# Mutating a minibinder against a Toprim domain-containing protein

A proline lodged in a helix, its ring offering a small nonpolar surface, is the most distinctive residue of this site on the target, a Toprim domain-containing protein. The binder is an 87-residue minibinder. All structures and binding effects described here are computed predictions rather than measurements.

Target sequence: MTNQEVEEELIKLLKENNDKQVIVEGKRDKQALCSFGFKKILTLSKGIYETTEDLKEKEVLILTDFDSEGREIAKKFNSILQPLGYKVDKETRRKVDFMFNKLNIRKIEELRGVLNG

Starting binder: GLQEMLEEVIRKIARTKLSLKASIAALAQMEADFAAEAASEEGMTPEERADAESAIQTMRDHIEGLKRYLQQKKRDREAYRAGRLPQ

A model of the two together, with the target as the first chain:
């Protein structure tokens, strides 16, 4: 697949899931996801405890960066939220991860470049 | 203003207490499930055991963080009641 084909699939995937409540690491990540139509974006700026308290729905998508730190954060949220009865959408995260790897990007904020071409 | 900040922190305290109670109950269930699986005839693989222990420790750490967060919000509440901004 070409980079353009991967980008088109990634845009489609994100737009198909933009009704979901999503956790990202920071403000720049939030701004990037706003461009894909996400409306329920929580950042970790105030820490994991406040982010967890601010969840309004039982389903959550975790889009922390795909470097070692971001993966550790995702694993931590998974370990906290699943026993509390949340549905963590690991499948969508996995699909995004695959496309990021194909595009040789790791940070969610880099999605800004995907839409801008 | 201060009155809106006080009302918000009171709501946060109530919500955090509920989350703490739920997390403590979840930890107890996780520990019980771990003990039962470890004692079963099939037992646990080393990887399964490590994953379960890691998840339990993560929940313990989360509970300790919630306790600290709750105490900070209670301090914020008392500051607001006294007409001060919290530090």
């Amino acid at each position: 697949m070409t980079n353009q084909e991967v980008e088109e699939e990634l845009i489609k995937l994100l737009k198909e899931n933009n009704d979901k409540q999503v956790i990202v690491e920071g403000k720049r990540d939030k701004q990037a996801l706003c461009s894909f139509g996400f409306k329920k974006i929580l950042t970790l700026s105030k820490g994991i405890y406040e982010t967890t308290e601010d969840l309004k729905e039982k389903e959550v998508l975790i889009l922390t960066d795909f470097d070692s730190e971001g993966r550790e954060i995702a694993k931590k949220f998974n370990s906290i939220l699943q026993p509390l009865g949340y549905k963590v959408d690991k499948e969508t995260r996995r699909k995004v991860d695959f496309m990021f790897n194909k595009l040789n990007i790791r940070k969610i904020e880099e999605l800004r470049g995907v839409l801008n071409g | 203003g201060l009155q809106e900040m006080l009302e918000e922190v009171i709501r946060k305290i109530a919500r955090t207490k509920l989350s703490l109670k739920a997390s403590i109950a979840a930890l107890a269930q996780m520990e019980a499930d771990f003990a039962a699986e470890a004692a079963s005839e099939e037992g646990m693989t080393p990887e399964e055991r490590a994953d379960a222990e890691s998840a339990i420790q993560t929940m313990r750490d989360h509970i300790e963080g919630l306790k600290r967060y709750l105490q900070q919000k209670k301090r914020d509440r008392e500051a607001y009641r006294a007409g001060r901004l919290p530090q």

Initially, the binder's first helix sets Lys12, Arg15 and Ser19 against target Glu50, Asp54 and Glu53, respectively, and Ala26 and Met30 against Pro83. Its second helix lies across target residues including Tyr49, Thr52 and Ile80. Each trial modifies the best design so far and is compared with it.

## Trial 1: Arg15Lys and Phe34Leu

With Arg15Lys and Phe34Leu, does the binder become less sticky toward the target?

Prediction: No, about equally sticky, so the starting design stays.

Binder Arg15 forms a salt bridge with target Asp54. Lysine instead rests against Glu53 and hydrogen-bonds to its backbone, perhaps an even trade. Both sit near the target's like-charged Lys56. Binder position 34 makes no lasting contact either way.

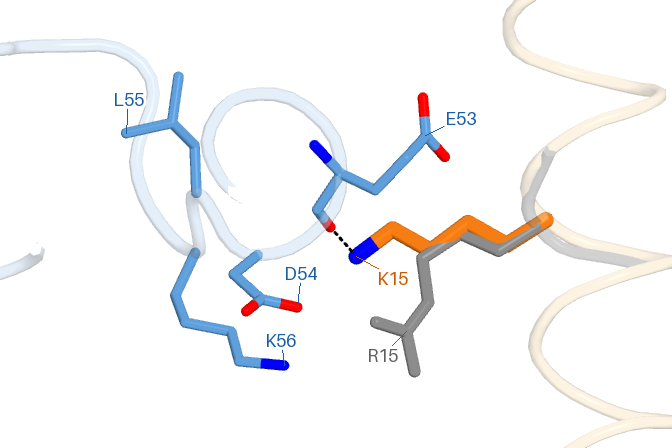
Arg15Lys near target Glu53, Asp54 and Lys56, with the old side chain gray, the new one orange and target residues blue. Throughout, dashed lines are the polar contacts of just the one model drawn; the text follows the consensus of the predictions, so the two can differ.

## Trial 2: Ala55Asn and Met59Glu

Do Ala55Asn and Met59Glu make a stronger or weaker binder?

Prediction: Much weaker, and the pair is dropped.

On the binder's second helix, Ala55 grazes target Ser79, while Met59 covers Ile80 and Pro83. The variant cannot be placed reliably. A charge against that nonpolar patch is plausibly costly, though either mutation could contribute.

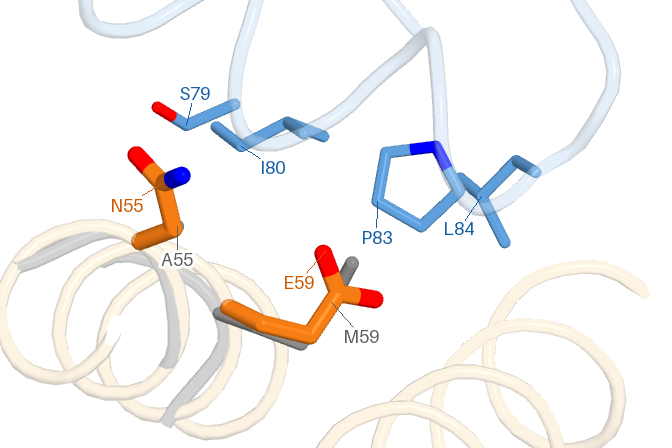
Met59Glu and Ala55Asn laid onto the earlier design's pose, beside target Ser79, Ile80 and Pro83.

## Trial 3: Ala26Val and Gly65Arg

Imagine changing only Ala26Val and Gly65Arg. How does affinity compare?

Prediction: Far lower, so neither is kept.

Binder Ala26 sits against target Pro83, and Gly65 just brushes Tyr49. Larger side chains may crowd these spots, but the variant has no dependable bound arrangement to show whether they do.

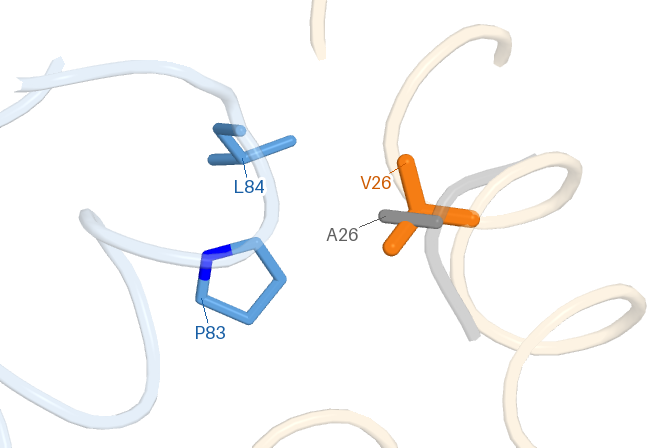
Ala26Val beside target Pro83 and Leu84.

## Trial 4: Glu37Lys and His62Tyr

Do Glu37Lys and His62Tyr favor binding or disfavor it?

Prediction: They favor it, and both are carried forward.

Binder position 37 has no stable target contact before or after. At 62, tyrosine meets the same target residues as histidine: Tyr49, Thr52 and Ile80. Its larger ring may fill this mostly nonpolar patch better, although the pairing leaves the credit uncertain.

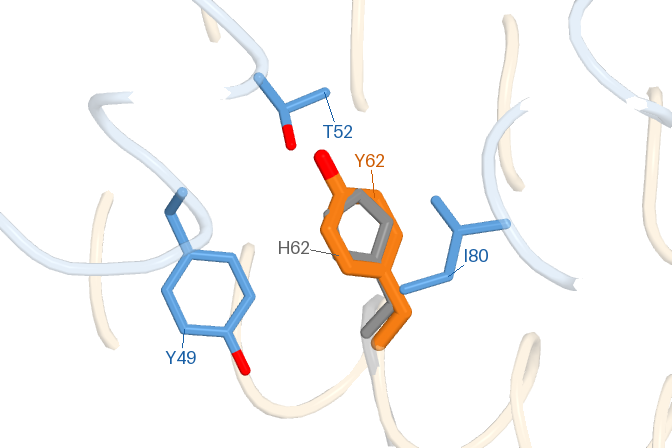
His62Tyr among target Tyr49, Thr52 and Ile80.

## Trial 5: Ala26Ile and Tyr62Ile

Do Ala26Ile and Tyr62Ile improve complementarity at the interface?

Prediction: No, binding worsens greatly, and both are discarded.

The binder gains bulk facing target Pro83 and loses the ring lying against Tyr49, Thr52 and Ile80. No trustworthy complex emerges. Branched isoleucine may fit poorly in either place, despite being nonpolar.

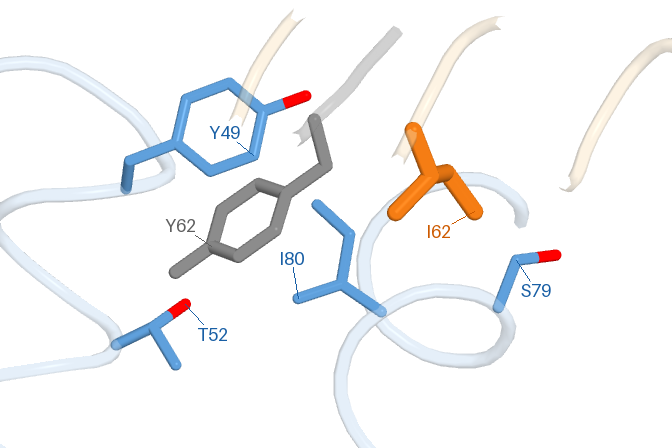
Tyr62Ile among target Tyr49, Thr52 and Ile80.

## Trial 6: Arg15Asp and Ala26Leu

Are Arg15Asp and Ala26Leu a help, a hindrance or neither?

Prediction: A major hindrance to binding, so neither stays.

In the best design so far, binder Arg15 pairs with target Glu53, which aspartate would probably repel. Leucine again enlarges the binder's alanine facing target Pro83. With the variant's placement uncertain, both explanations remain inferences.

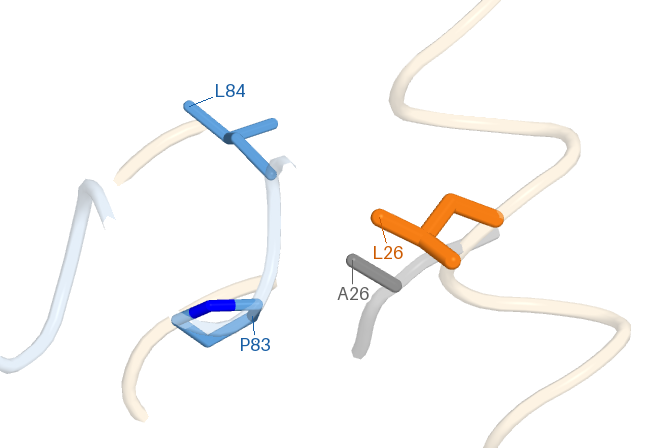
Ala26Leu beside target Pro83 and Leu84.

## Trial 7: Met59Ile and Leu66Phe

With Met59Ile and Leu66Phe, does the binder become less sticky?

Prediction: Yes, far less sticky, and the pair is dropped.

Binder Met59 lies against target Ile80 and Pro83, and Leu66 against Tyr49. Both replacements remain hydrophobic, yet the variant finds no convincing position on the target, suggesting that shape matters too.

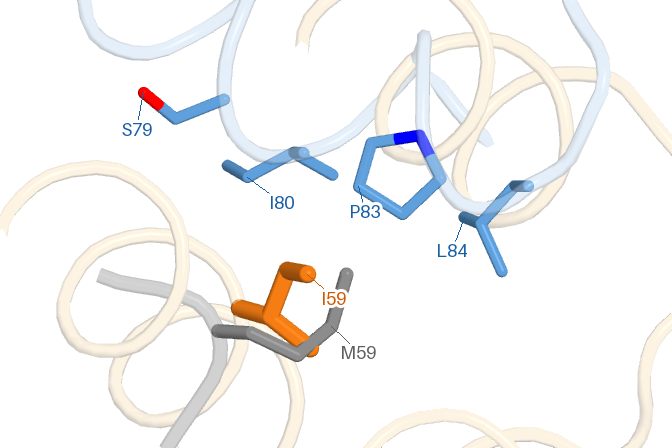
Met59Ile laid onto the earlier design's pose, near target Ile80, Pro83 and Leu84.

## Trial 8: Tyr62Phe and Tyr69Lys

Is the variant with Tyr62Phe and Tyr69Lys a stronger or weaker binder?

Prediction: Neither, about on par, so both tyrosines stay.

Binder Phe62 keeps the contacts with target Tyr49, Thr52 and Ile80, suggesting that the ring matters more than the hydroxyl. Binder Lys69 still touches Tyr49 but loses the hydrogen bond to Glu50. A salt bridge gained between binder Arg15 and target Asp54 may compensate.

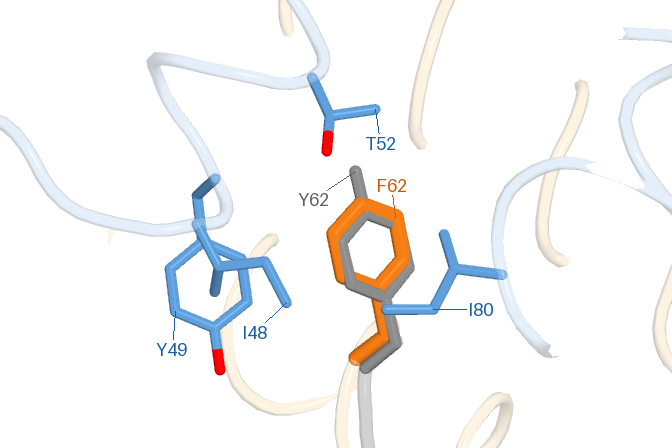
Tyr62Phe among target Tyr49, Thr52 and Ile80.

## Trial 9: Leu18Gln and Tyr62His

Suppose the binder differs only by Leu18Gln and Tyr62His. How does its affinity compare?

Prediction: Lower, and neither mutation is kept.

Binder position 18 has no persistent target contact in either form. Histidine at 62 still reaches target Tyr49 and Ile80 but loses Thr52. Together with trial 4, this points to a preference for the larger ring.

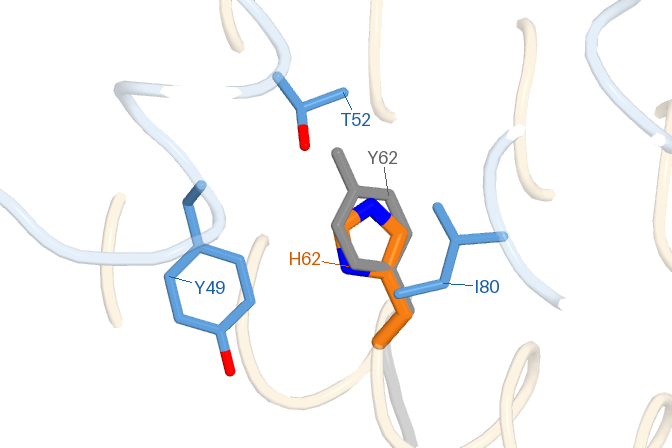
Tyr62His with target Tyr49, Thr52 and Ile80.

## Trial 10: Arg15His and Tyr62Ile

Do Arg15His and Tyr62Ile favor binding or disfavor it?

Prediction: They strongly disfavor it and are discarded.

The binder gives up both the arginine paired with target Glu53 and the ring against Tyr49, Thr52 and Ile80, and its placement becomes unreliable. Tyr62Ile also features in trial 5, which casts suspicion on it without isolating it.

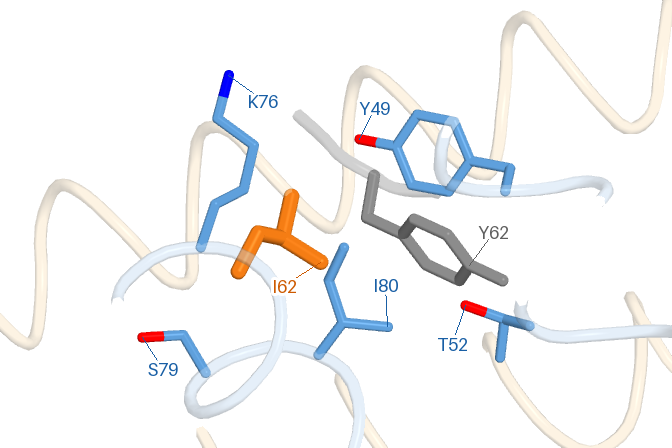
Tyr62Ile near target Tyr49, Thr52, Lys76 and Ile80.

## Trial 11: Lys12Gln and Ala26Lys

Do Lys12Gln and Ala26Lys improve the fit to the target?

Prediction: No, binding worsens sharply, so neither stays.

Binder position 12 loses its salt bridge to target Glu50. Binder Lys26 still touches Pro83, but the second helix's contacts shift: Thr58 leaves target Lys76 and Ile80, and Met59 trades Ile80 for Leu84. The long lysine may be nudging the binder out of place.

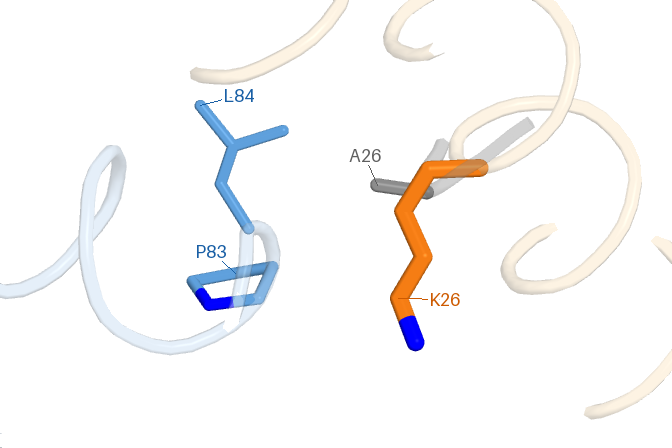
Ala26Lys beside target Pro83 and Leu84.

## Trial 12: Lys12Tyr and Leu66Phe

What is the verdict on Lys12Tyr with Leu66Phe: help, hindrance or neither?

Prediction: A large hindrance to binding, and the pair is dropped.

Binder Tyr12 leans on target Glu53, replacing lysine's salt bridge to Glu50. Binder Phe66 keeps Tyr49 and also reaches Glu53. Crowding a carboxylate with rings while removing a charge pair may explain the loss.

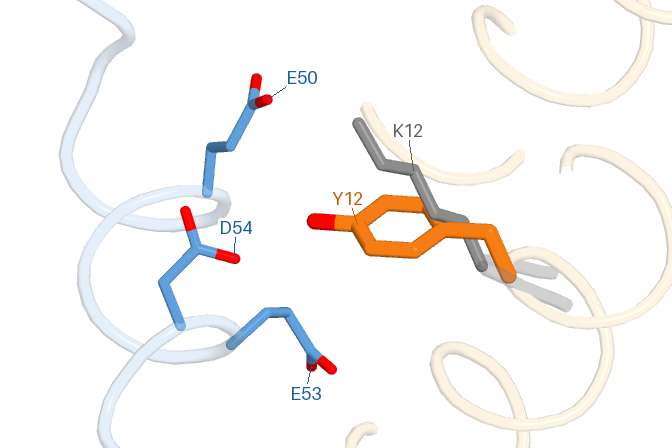
Lys12Tyr near target Glu50, Glu53 and Asp54.

## Trial 13: Gly65Met and Tyr69His

Do Gly65Met and Tyr69His make the binder less sticky?

Prediction: No, about equally sticky, and neither is adopted.

Binder Met65 settles against target Tyr49, which glycine only skims. Binder His69 touches Glu50 but lacks tyrosine's hydrogen bond to it and contact with Tyr49. A salt bridge forms between binder Asp51 and target Lys75, while binder Lys12 loses its bridge to Glu50. Gains and losses may cancel.

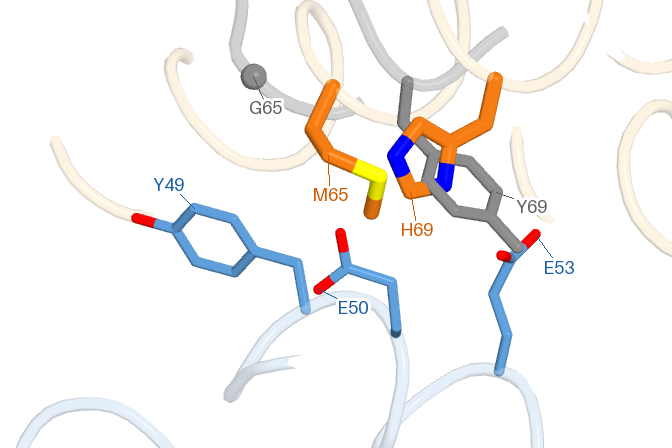
Tyr69His and Gly65Met near target Tyr49, Glu50 and Glu53.

## Trial 14: Ser19Asn and Met59Arg

Do Ser19Asn and Met59Arg give a stronger or weaker binder?

Prediction: Far weaker, so both are discarded.

Beforehand, binder Ser19 hydrogen-bonds to target Glu53, and Met59 covers Ile80 and Pro83. The variant yields no credible bound structure. As in trial 2, a charge facing nonpolar residues is a likely problem, this time with the opposite sign.

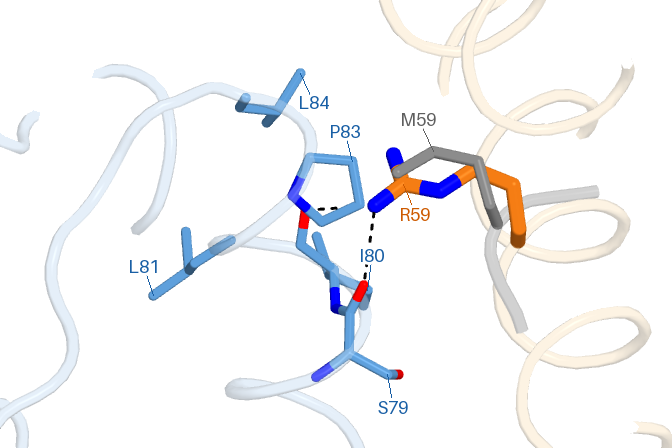
Met59Arg near target Ile80, Pro83 and Leu84.

## Trial 15: Arg15Lys and Thr58Ile

Picture the best design so far with Arg15Lys and Thr58Ile. How does affinity compare?

Prediction: Higher, and both are carried forward.

Binder Lys15 exchanges the salt bridge with target Glu53 for hydrogen bonds to the backbone of Glu53 and Leu55. Binder Ile58 keeps target Ser79 and Ile80 but leaves Lys76. Elsewhere, binder Thr16 gains a backbone hydrogen bond to target Glu53, Tyr62 hydrogen-bonds to Thr52, and Leu66 reaches Glu53. Since trial 1 includes Arg15Lys and changes little, a better nonpolar match to Ile80 is the likelier, though unproven, cause.

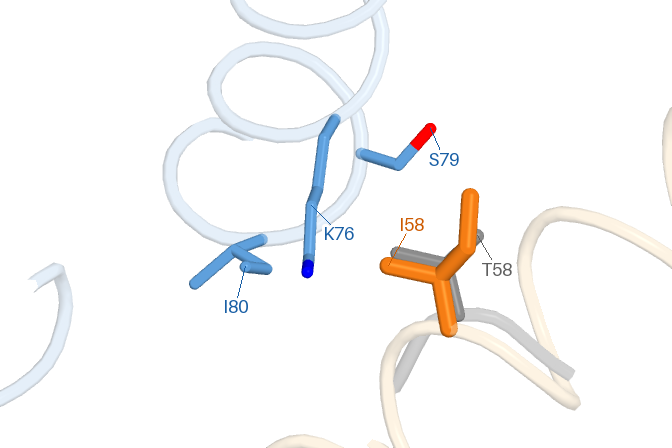
Thr58Ile beside target Lys76, Ser79 and Ile80.

## Trial 16: Leu20Ile and Tyr80Leu

Do the binder mutations Leu20Ile and Tyr80Leu favor binding or disfavor it?

Prediction: They favor it, and both are carried forward.

Position 20 lies in the binder's first helix and position 80 in its second. Neither holds a target contact before or after, so the contacts do not explain this gain.

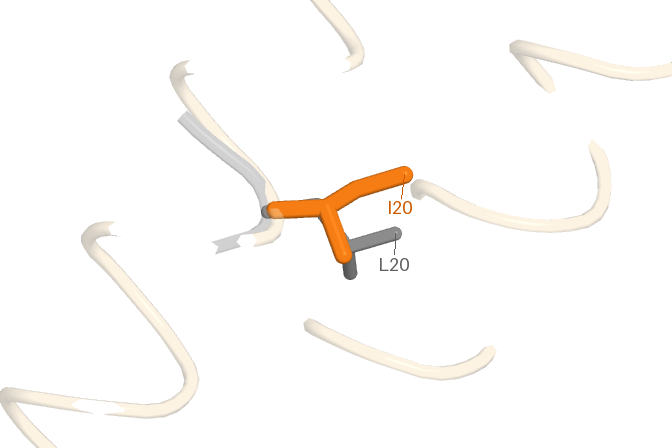
Leu20Ile, with no target residue close enough to be drawn.

## Trial 17: Ser19Asn and Lys73Arg

Do Ser19Asn and Lys73Arg improve complementarity with the target?

Prediction: No, binding is roughly unchanged, and neither is adopted.

Binder Asn19 preserves the hydrogen bond to target Glu53 and also rests against it, while Arg73 preserves the salt bridge to Glu50. The contacts of binder Lys15, Thr16 and Leu66 with Glu53 reshuffle. This apparent tolerance of Asn19 points toward Met59Arg as the trouble in trial 14.

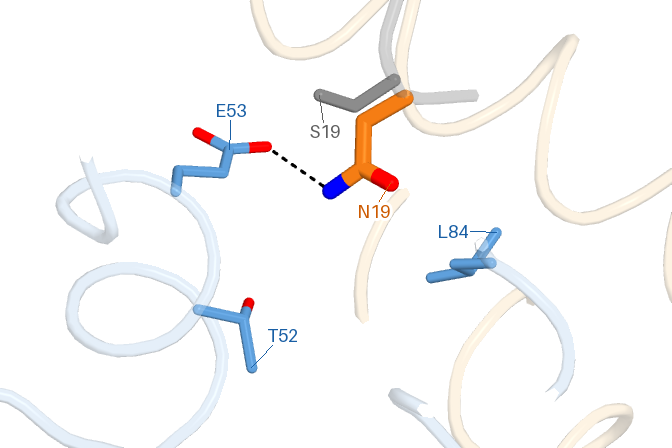
Ser19Asn near target Thr52, Glu53 and Leu84.

## The resulting design

The overall best comes from trial 16 and is predicted to bind far better than the start, with a confidently modelled interface. It carries Arg15Lys, Leu20Ile, Glu37Lys, Thr58Ile, His62Tyr and Tyr80Leu.

Final binder: GLQEMLEEVIRKIAKTKLSIKASIAALAQMEADFAAKAASEEGMTPEERADAESAIQIMRDYIEGLKRYLQQKKRDREALRAGRLPQ

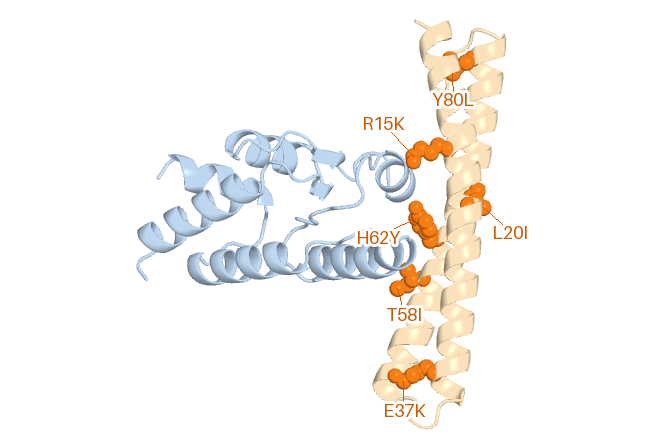
The whole final complex, with the target pale blue, the binder pale orange and side chains that differ from the start as orange spheres.

## What this target wants from a binder

The predictions favor a well-fitted nonpolar center. Binder position 62 suits tyrosine or phenylalanine against target Tyr49, Thr52 and Ile80. Around it, they favor isoleucine at 58 against target Ser79 and Ile80, flexible methionine at 59 across Ile80, Pro83 and Leu84, and leucine at 66 against Tyr49. Target Pro83 also meets the binder's small Ala26 and its Met30, which is never varied.

The acidic edge suits positive charges and hydrogen-bond donors. Binder Lys12, Tyr69 and Lys73 engage target Glu50, while Lys15, Thr16 and Ser19 surround target Glu53. This region appears more forgiving, accepting some polar substitutions at binder positions 15, 19, 69 and 73.

On the binder, the predictions argue against enlarging Ala26, putting charge or branching at 59, using isoleucine or histidine at 62, placing phenylalanine at 66, and removing the positive charge at 12 or 15. Every trial pairs its mutations, so these preferences are inferences, firmest where a pattern recurs with different partners, as at 26, 59 and 62.